Designing a nanobody against ubiquitin-related modifier 1

How does a binder cover a greasy patch while satisfying the polar groups around it? That is the problem posed by this site on the ubiquitin-related modifier 1 homolog from Aculeata, where hydrophobic strand residues lie among charged side chains and exposed loop backbone.

The target: MSIESSSVPVIIEFGGGAELLFDKKKKHSVDLPGNEWTIQKLLFWIKDNLLKERPELFMQGDTVRPGILVLVNDTDWELLGESNYNINSGDTILFISTLHGG

The starting nanobody: QVQLVESGGGLVQPGGSLRLSCAASGFTISDYPMGWYRQAPGKQRELVARFIIGPRISYADSVKGRFTISGDNAKNTVYLQMNSLKPEDTAVYYCNAILLPHDLDYPPEYYWGQGTQVTVSS

Predicted structure:
Amino acid sequence: MSIESSSVPVIIEFGGGAELLFDKKKKHSVDLPGNEWTIQKLLFWIKDNLLKERPELFMQGDTVRPGILVLVNDTDWELLGESNYNINSGDTILFISTLHGG
Amino acid sequence: QVQLVESGGGLVQPGGSLRLSCAASGFTISDYPMGWYRQAPGKQRELVARFIIGPRISYADSVKGRFTISGDNAKNTVYLQMNSLKPEDTAVYYCNAILLPHDLDYPPEYYWGQGTQVTVSS
């Protein structure tokens, strides 16, 4: 067990069908260990800790698949620096997609 | 064909009110994020208000308490009620829809109306 001097509490949400990749669980309240979290770092954490399906269904390279809409506190991440956004304590990050159930 | 048509802009004195309408066709307004952006001369287009998913609504800090977004599914129309207008609210207001793709290898498609001018001046 690593002892962390800090953590960053966040809410991670999935909607529009994206939750199907996460055993249909839409809302995840998590304490990210340590500090200095960007959304890019978060994506790899989600892949390793929450994702229940093959990684390519959620990620492409070091970012989300093109069709996934990302909102930080309801603001398009496009306005906030995208994957380079520095996550703050209490942030809600929402991933929205339309997934085929087939 | 996706089409968004704004109306309701105009000239109003500070403290006044306007109601903008966005009639949508080619999709159902409740299926996708929809909202209002604005662009003042020489400035970047900015989010004003948006329906995100279900009943979830987001407002820019500068308009909270003064502007209200609403929808009428029967008319497939989204509204922006703007109260207590200030000169800083002067801009072209654009209706926006974000159509999420079924094939996630393609990005969401952003659709915009033609814009409607709102001018707040004495």

All structures and effects on binding here come from a computer model, not from experiments. Numbering runs sequentially along each chain, with no antibody scheme. Every substitution is made in the nanobody's working design, the best one so far, and CDR1, CDR2 and CDR3 are its binding loops.

1. Problem: What does L104→N do in CDR3? Solution: Predicted binding is greatly reduced. The leucine lies against target R65, G67, S97 and L99, and its backbone hydrogen-bonds to G67. With asparagine, the model cannot place the nanobody reliably. Lost hydrophobic packing may be the cause in this background.

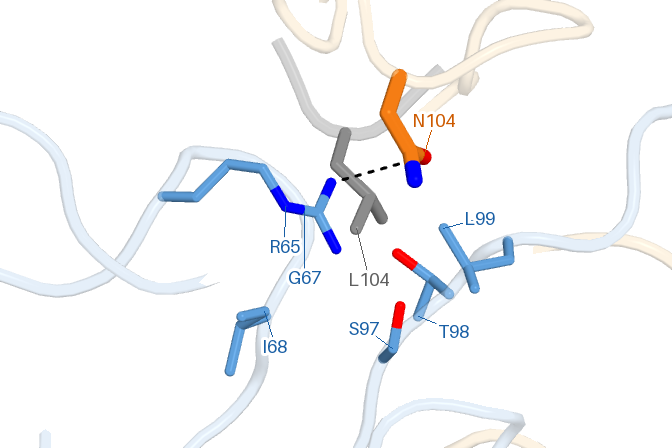
L104→N near target R65, G67, S97 and L99, with the old side chain gray, the new one orange and target residues blue. Dashes in these pictures mark polar contacts in a single prediction; the discussion ignores those that don't recur across predictions.

2. Problem: How does L104→G compare with the starting design? Solution: It is less likely to bind, by the model, and its placement is uncertain. Glycine removes the side chain resting between target R65 and L99, and probably loosens the loop too.

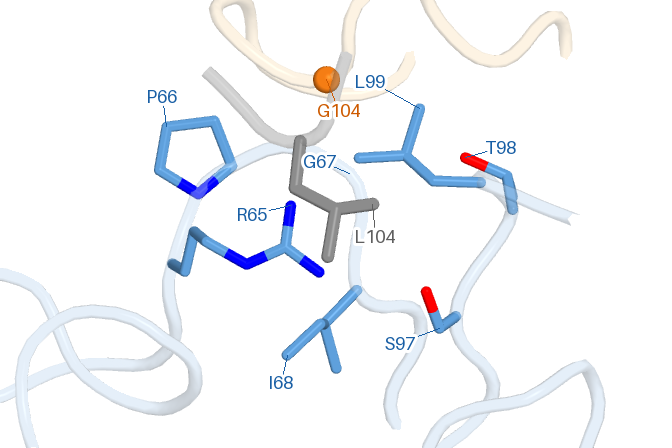
L104→G beside target R65, G67, S97 and L99.

3. Problem: What comes of H102→R, L104→M and Y106→V together in CDR3? Solution: The combination is expected to hurt. Originally, binder H102 touches and hydrogen-bonds to target H100, while binder L104 and Y106 pair with the backbone of target G67. No dependable complex emerges, and no single substitution can be blamed.

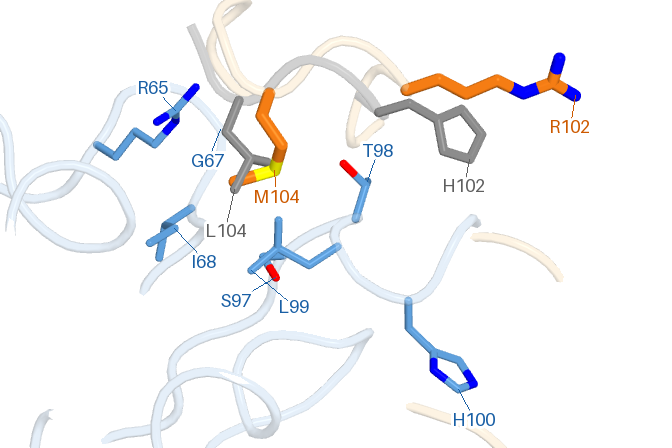
L104→M and H102→R near target G67, L99 and H100.

4. Problem: What happens with L100→P in CDR3? Solution: Predicted binding falls sharply, leaving no clear binding mode. The leucine covers target L69 and I96 in the hydrophobic patch. Proline is shorter and constrains the backbone, so it could spoil both packing and loop shape.

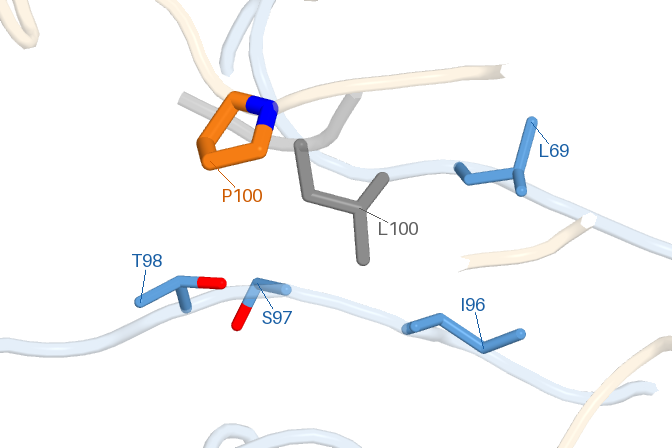
L100→P overlaid on the earlier pose, with target L69 and I96.

5. Problem: What is the effect of Y110→E, late in CDR3? Solution: The nanobody is much less likely to bind, by the model. The tyrosine only grazes target L69, D76 and E78. Glutamate would bring negative charge toward those acids, so repulsion is plausible, though there is no trustworthy structure to show it.

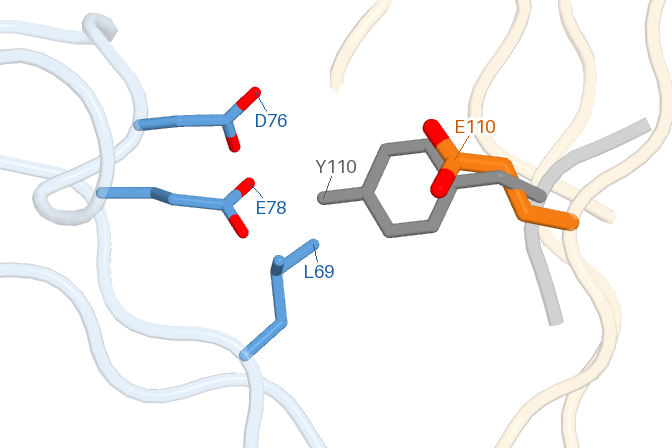
Y110→E overlaid on the earlier pose, with target L69, D76 and E78.

6. Problem: How do L100→V, L104→M and Y110→L fare together? Solution: They are expected to hurt badly, and the model settles on no arrangement. All are hydrophobic, but they reshape the side chains facing target I96, L99 and L69. Fit may matter more than greasiness alone, though the individual effects are unresolved.

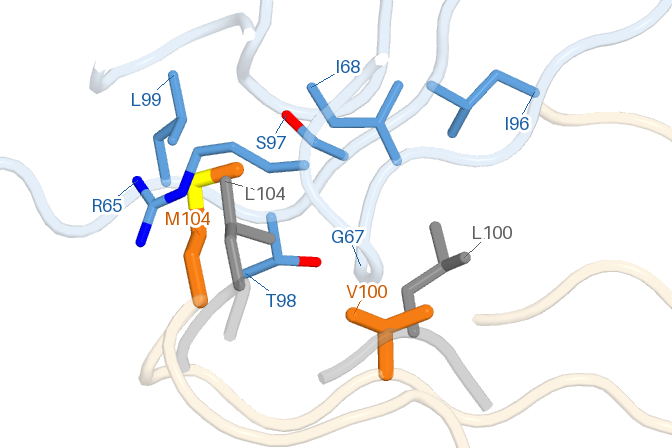
L104→M and L100→V overlaid on the earlier pose, with target R65, I96 and L99.

7. Problem: What about Y110→K? Solution: Predicted binding is strongly reduced. Replacing tyrosine's light contact with a positive charge looks sensible near target D76 and E78, yet no reliable complex forms in the model. Charge matching alone is apparently insufficient here.

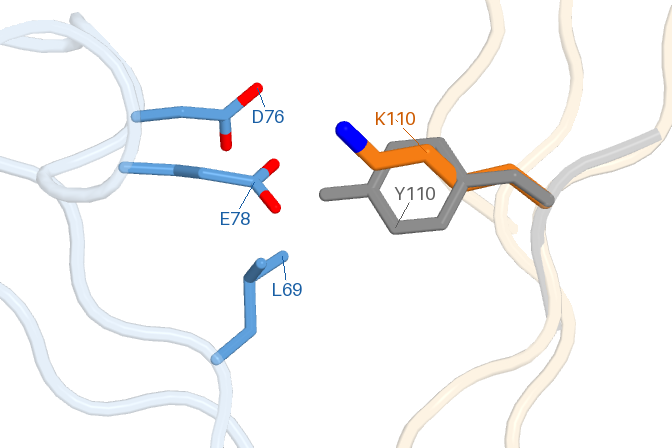
Y110→K overlaid on the earlier pose, with target L69, D76 and E78.

8. Problem: What follows from S58→T in CDR2 with L100→F and P101→F in CDR3? Solution: The model makes binding far less likely. The original residues fit against target D74, L69 and I96, and G67, respectively. Every replacement is larger, so crowding could explain why the variant has no convincing placement.

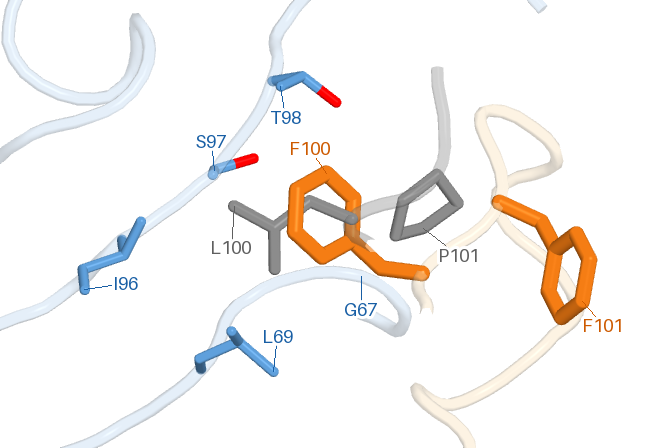
L100→F and P101→F near target G67, L69 and I96.

9. Problem: What does I53→T do in CDR2? Solution: It is expected to hurt, and the binding mode becomes uncertain. The isoleucine rests on target I96. Threonine keeps the branched shape but is smaller and carries a hydroxyl, probably a poorer match for a hydrocarbon neighbor.

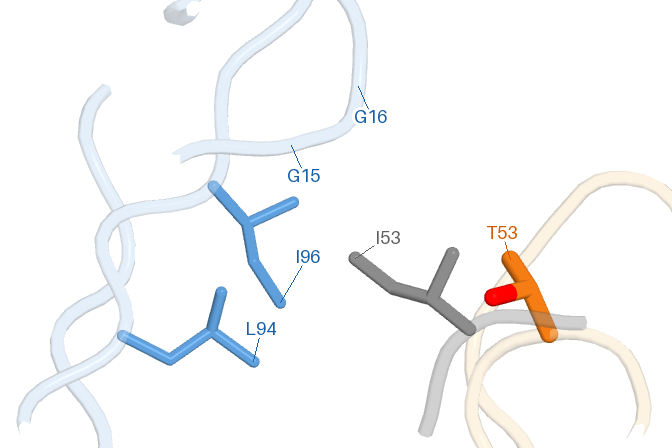
I53→T overlaid on the earlier pose, with target G15, L94 and I96.

10. Problem: What results from T28→S in CDR1 with L104→N and Y110→R? Solution: Predicted binding is greatly improved, and this becomes the working design. R110 forms salt bridges with target D76 and E78, which tyrosine merely brushed. N104 keeps the backbone bond to target G67 and adds a hydrogen bond to S97. Binder position 28 has no steady contact either way, and binder P101 loses its packing on target G67. Arginine's broad charged tip may reach the acids better than lysine's, but no variant isolates it. Since L104→N alone is predicted to hurt, context evidently matters.

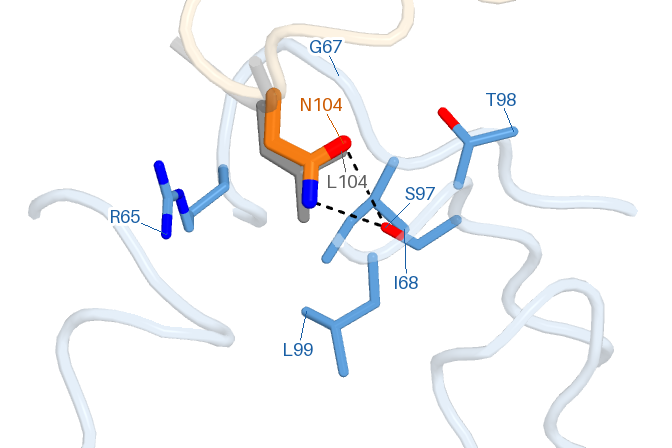
L104→N with target R65, G67, S97 and T98.

11. Problem: What does P33→L bring to CDR1? Solution: It is expected to help, and it joins the working design. Both residues barely reach target L69, so direct contact does not explain the gain. Elsewhere, framework Y37 picks up a hydrogen bond to the backbone of target D76, perhaps through a small shift in seating.

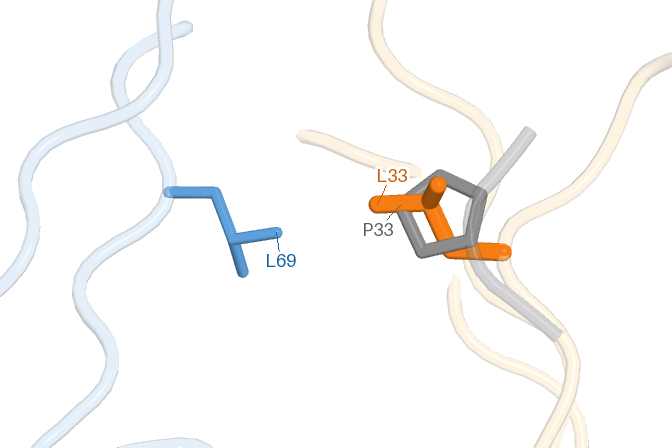
P33→L beside target L69.

12. Problem: How does Y106→L fare in CDR3? Solution: Predicted binding is essentially unchanged, and tyrosine stays. Its backbone hydrogen bond to target G67 gives way to light contact with P66 and G67. Neither that bond nor the aromatic ring seems essential in this background.

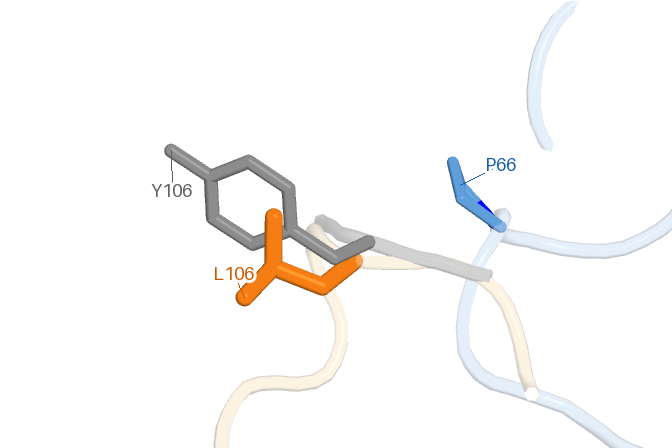
Y106→L beside target P66.

13. Problem: What happens with R50→F and I52→L in CDR2, plus P107→L in CDR3? Solution: Binding becomes much less likely in the model, with no settled arrangement. In the working design, I52 sits against target D74, R50 only skims it, and P107 grazes target P66 and G67. These modest contacts do not reveal which change is responsible.

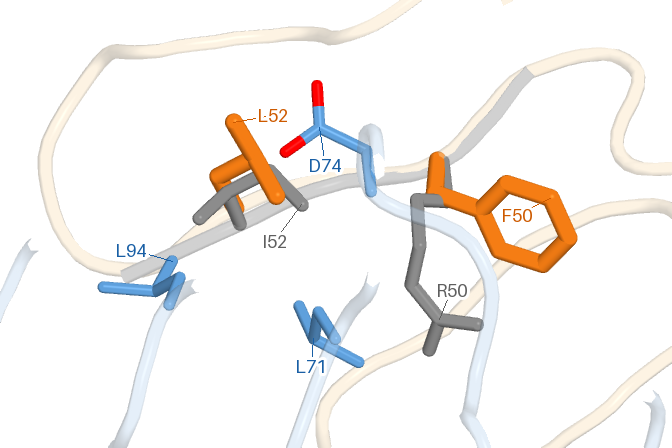
I52→L and R50→F overlaid on the earlier pose, with target L71, D74 and L94.

14. Problem: What is the result of L100→E? Solution: Predicted binding drops steeply, and the complex is poorly defined. The leucine now lies against target L69 and T98. Burying a carboxylate there would likely be costly, and the proline result also fits a need for leucine's nonpolar bulk.

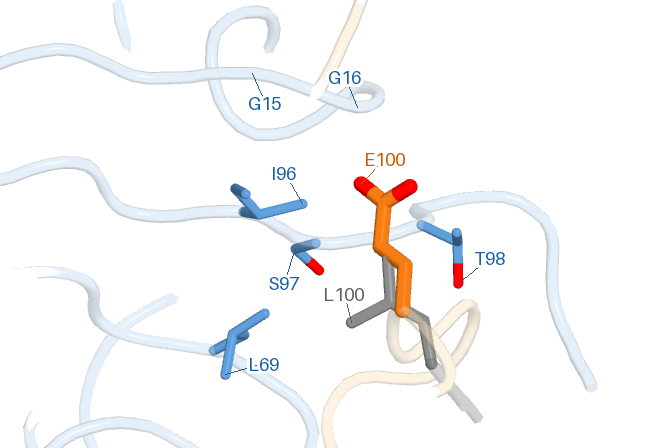
L100→E overlaid on the earlier pose, with target L69, I96 and T98.

15. Problem: What does N104→I change? Solution: The nanobody is about as likely to bind, by the model, so asparagine remains. Isoleucine gives up hydrogen bonds to target S97 and the T98 backbone, but packs against R65, G67, I68 and L99 and keeps the G67 backbone bond. Packing appears to compensate for the lost polar contacts.

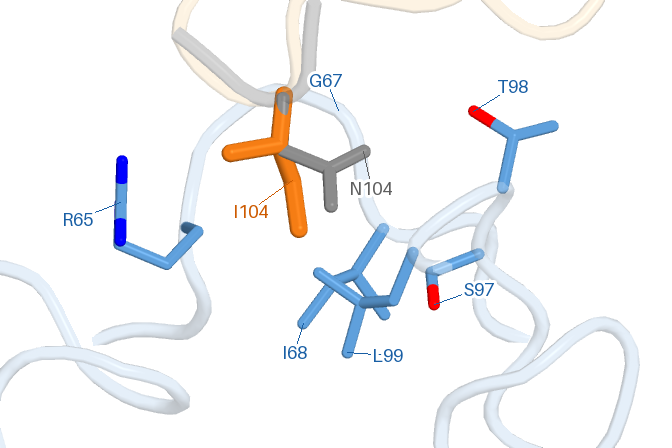
N104→I among target R65, G67, I68, S97, T98 and L99.

16. Problem: What does R50→Y do in CDR2? Solution: Predicted binding is improved, and the working design takes the tyrosine. The arginine, salt-bridged to target D76 at the start, by now only brushes D74, and tyrosine makes no steady contact. Binder I52 gains packing on target L71, while binder R110 loses packing on D76 but keeps its salt bridges. The benefit may be indirect, through better seating of CDR2.

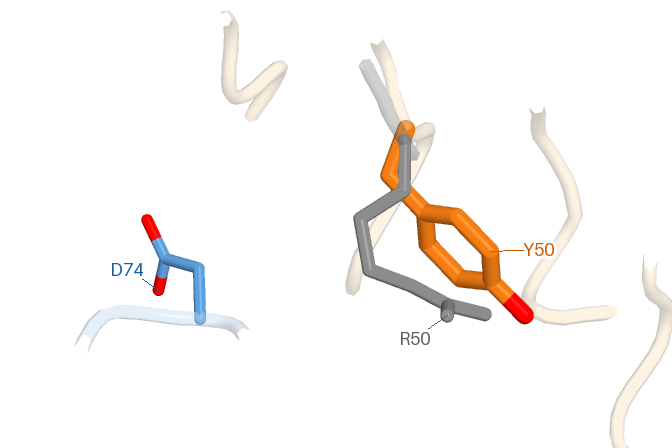
R50→Y beside target D74.

17. Problem: How do S58→D, P108→A and R110→A act together? Solution: They are expected to hurt severely, and the nanobody adopts a different pose. Position 58 trades its hydrogen bond to target D74 for contact with L79, while position 108 moves from target G67 to G16, L94 and I96. A110 only grazes the hydrophobic patch, with no salt bridges. Adding an acid and removing a base probably suits the target's acidic edge poorly, though the contributions cannot be separated.

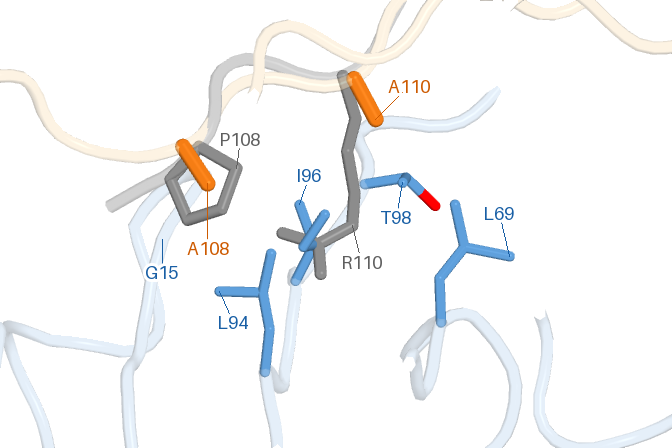
P108→A and R110→A, with the old binder overlaid on the new pose, near target L69, L94 and I96.

18. Problem: What comes of L33→E, R56→Y and Y106→G, one in each loop? Solution: Predicted binding is much reduced, and no reliable structure results. The set removes the salt bridges from R56 to target E13 and D74, puts a charge near target L69 and I96, and may loosen CDR3 beside target G67. Any of these could contribute.

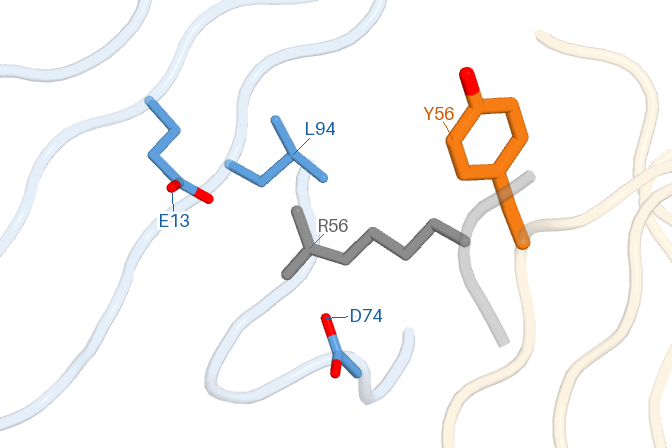
R56→Y overlaid on the earlier pose, with target E13, D74 and L94.

19. Problem: What is the effect of P101→Y in CDR3? Solution: The variant is far less likely to bind, by the model. Proline is by now back against target G67. Tyrosine loses that packing but keeps the backbone hydrogen bond to target T98, and binder R110 regains packing on target D76. Such small changes hardly explain the drop, so proline may also help shape the loop.

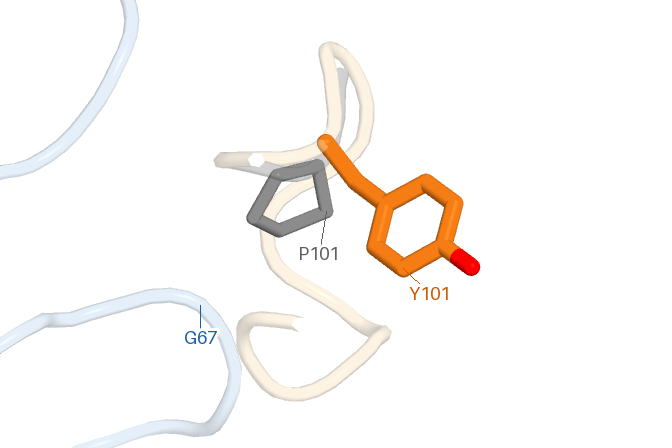
P101→Y beside target G67.

The best design overall comes from round 16 and carries T28→S, P33→L, R50→Y, L104→N and Y110→R. Its predicted binding is far better than the starting design's, and the model is confident in its interface.

The final sequence: QVQLVESGGGLVQPGGSLRLSCAASGFSISDYLMGWYRQAPGKQRELVAYFIIGPRISYADSVKGRFTISGDNAKNTVYLQMNSLKPEDTAVYYCNAILLPHDNDYPPERYWGQGTQVTVSS

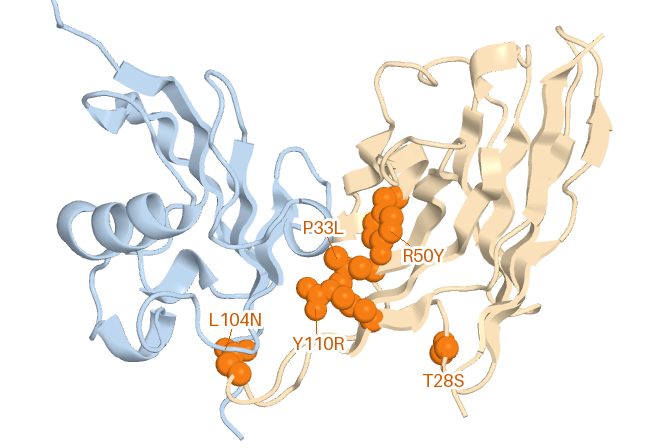
The whole final complex, with the target pale blue, the binder pale orange and side chains that differ from the start as orange spheres.

What does this target want from a binder? The predictions favor well-fitted aliphatic side chains over its hydrophobic patch: binder I52, I53, I98 and L100 against target L69, L71 and I96. Along the acidic edge, they favor arginine, with binder R56 meeting target E13 and D74, and binder R110 meeting D76 and E78. Binder S58 and Y37 add hydrogen bonds there.

At the target's R65–G67 loop, the favored design pairs backbone with backbone, offers D105 to target R65 and keeps proline at binder position 101. Once round 10's changes are in place, position 104 accepts asparagine or isoleucine, and position 106 tyrosine or leucine. Leucine at 33 and tyrosine at 50 are favored despite little direct contact.

The predictions argue against threonine at binder position 53, proline or glutamate at 100, tyrosine at 101, and, at least in the starting background, glycine at 104 and glutamate or lysine at 110. They also favor judging substitutions in context, since one that is expected to hurt alone can belong to the best combination.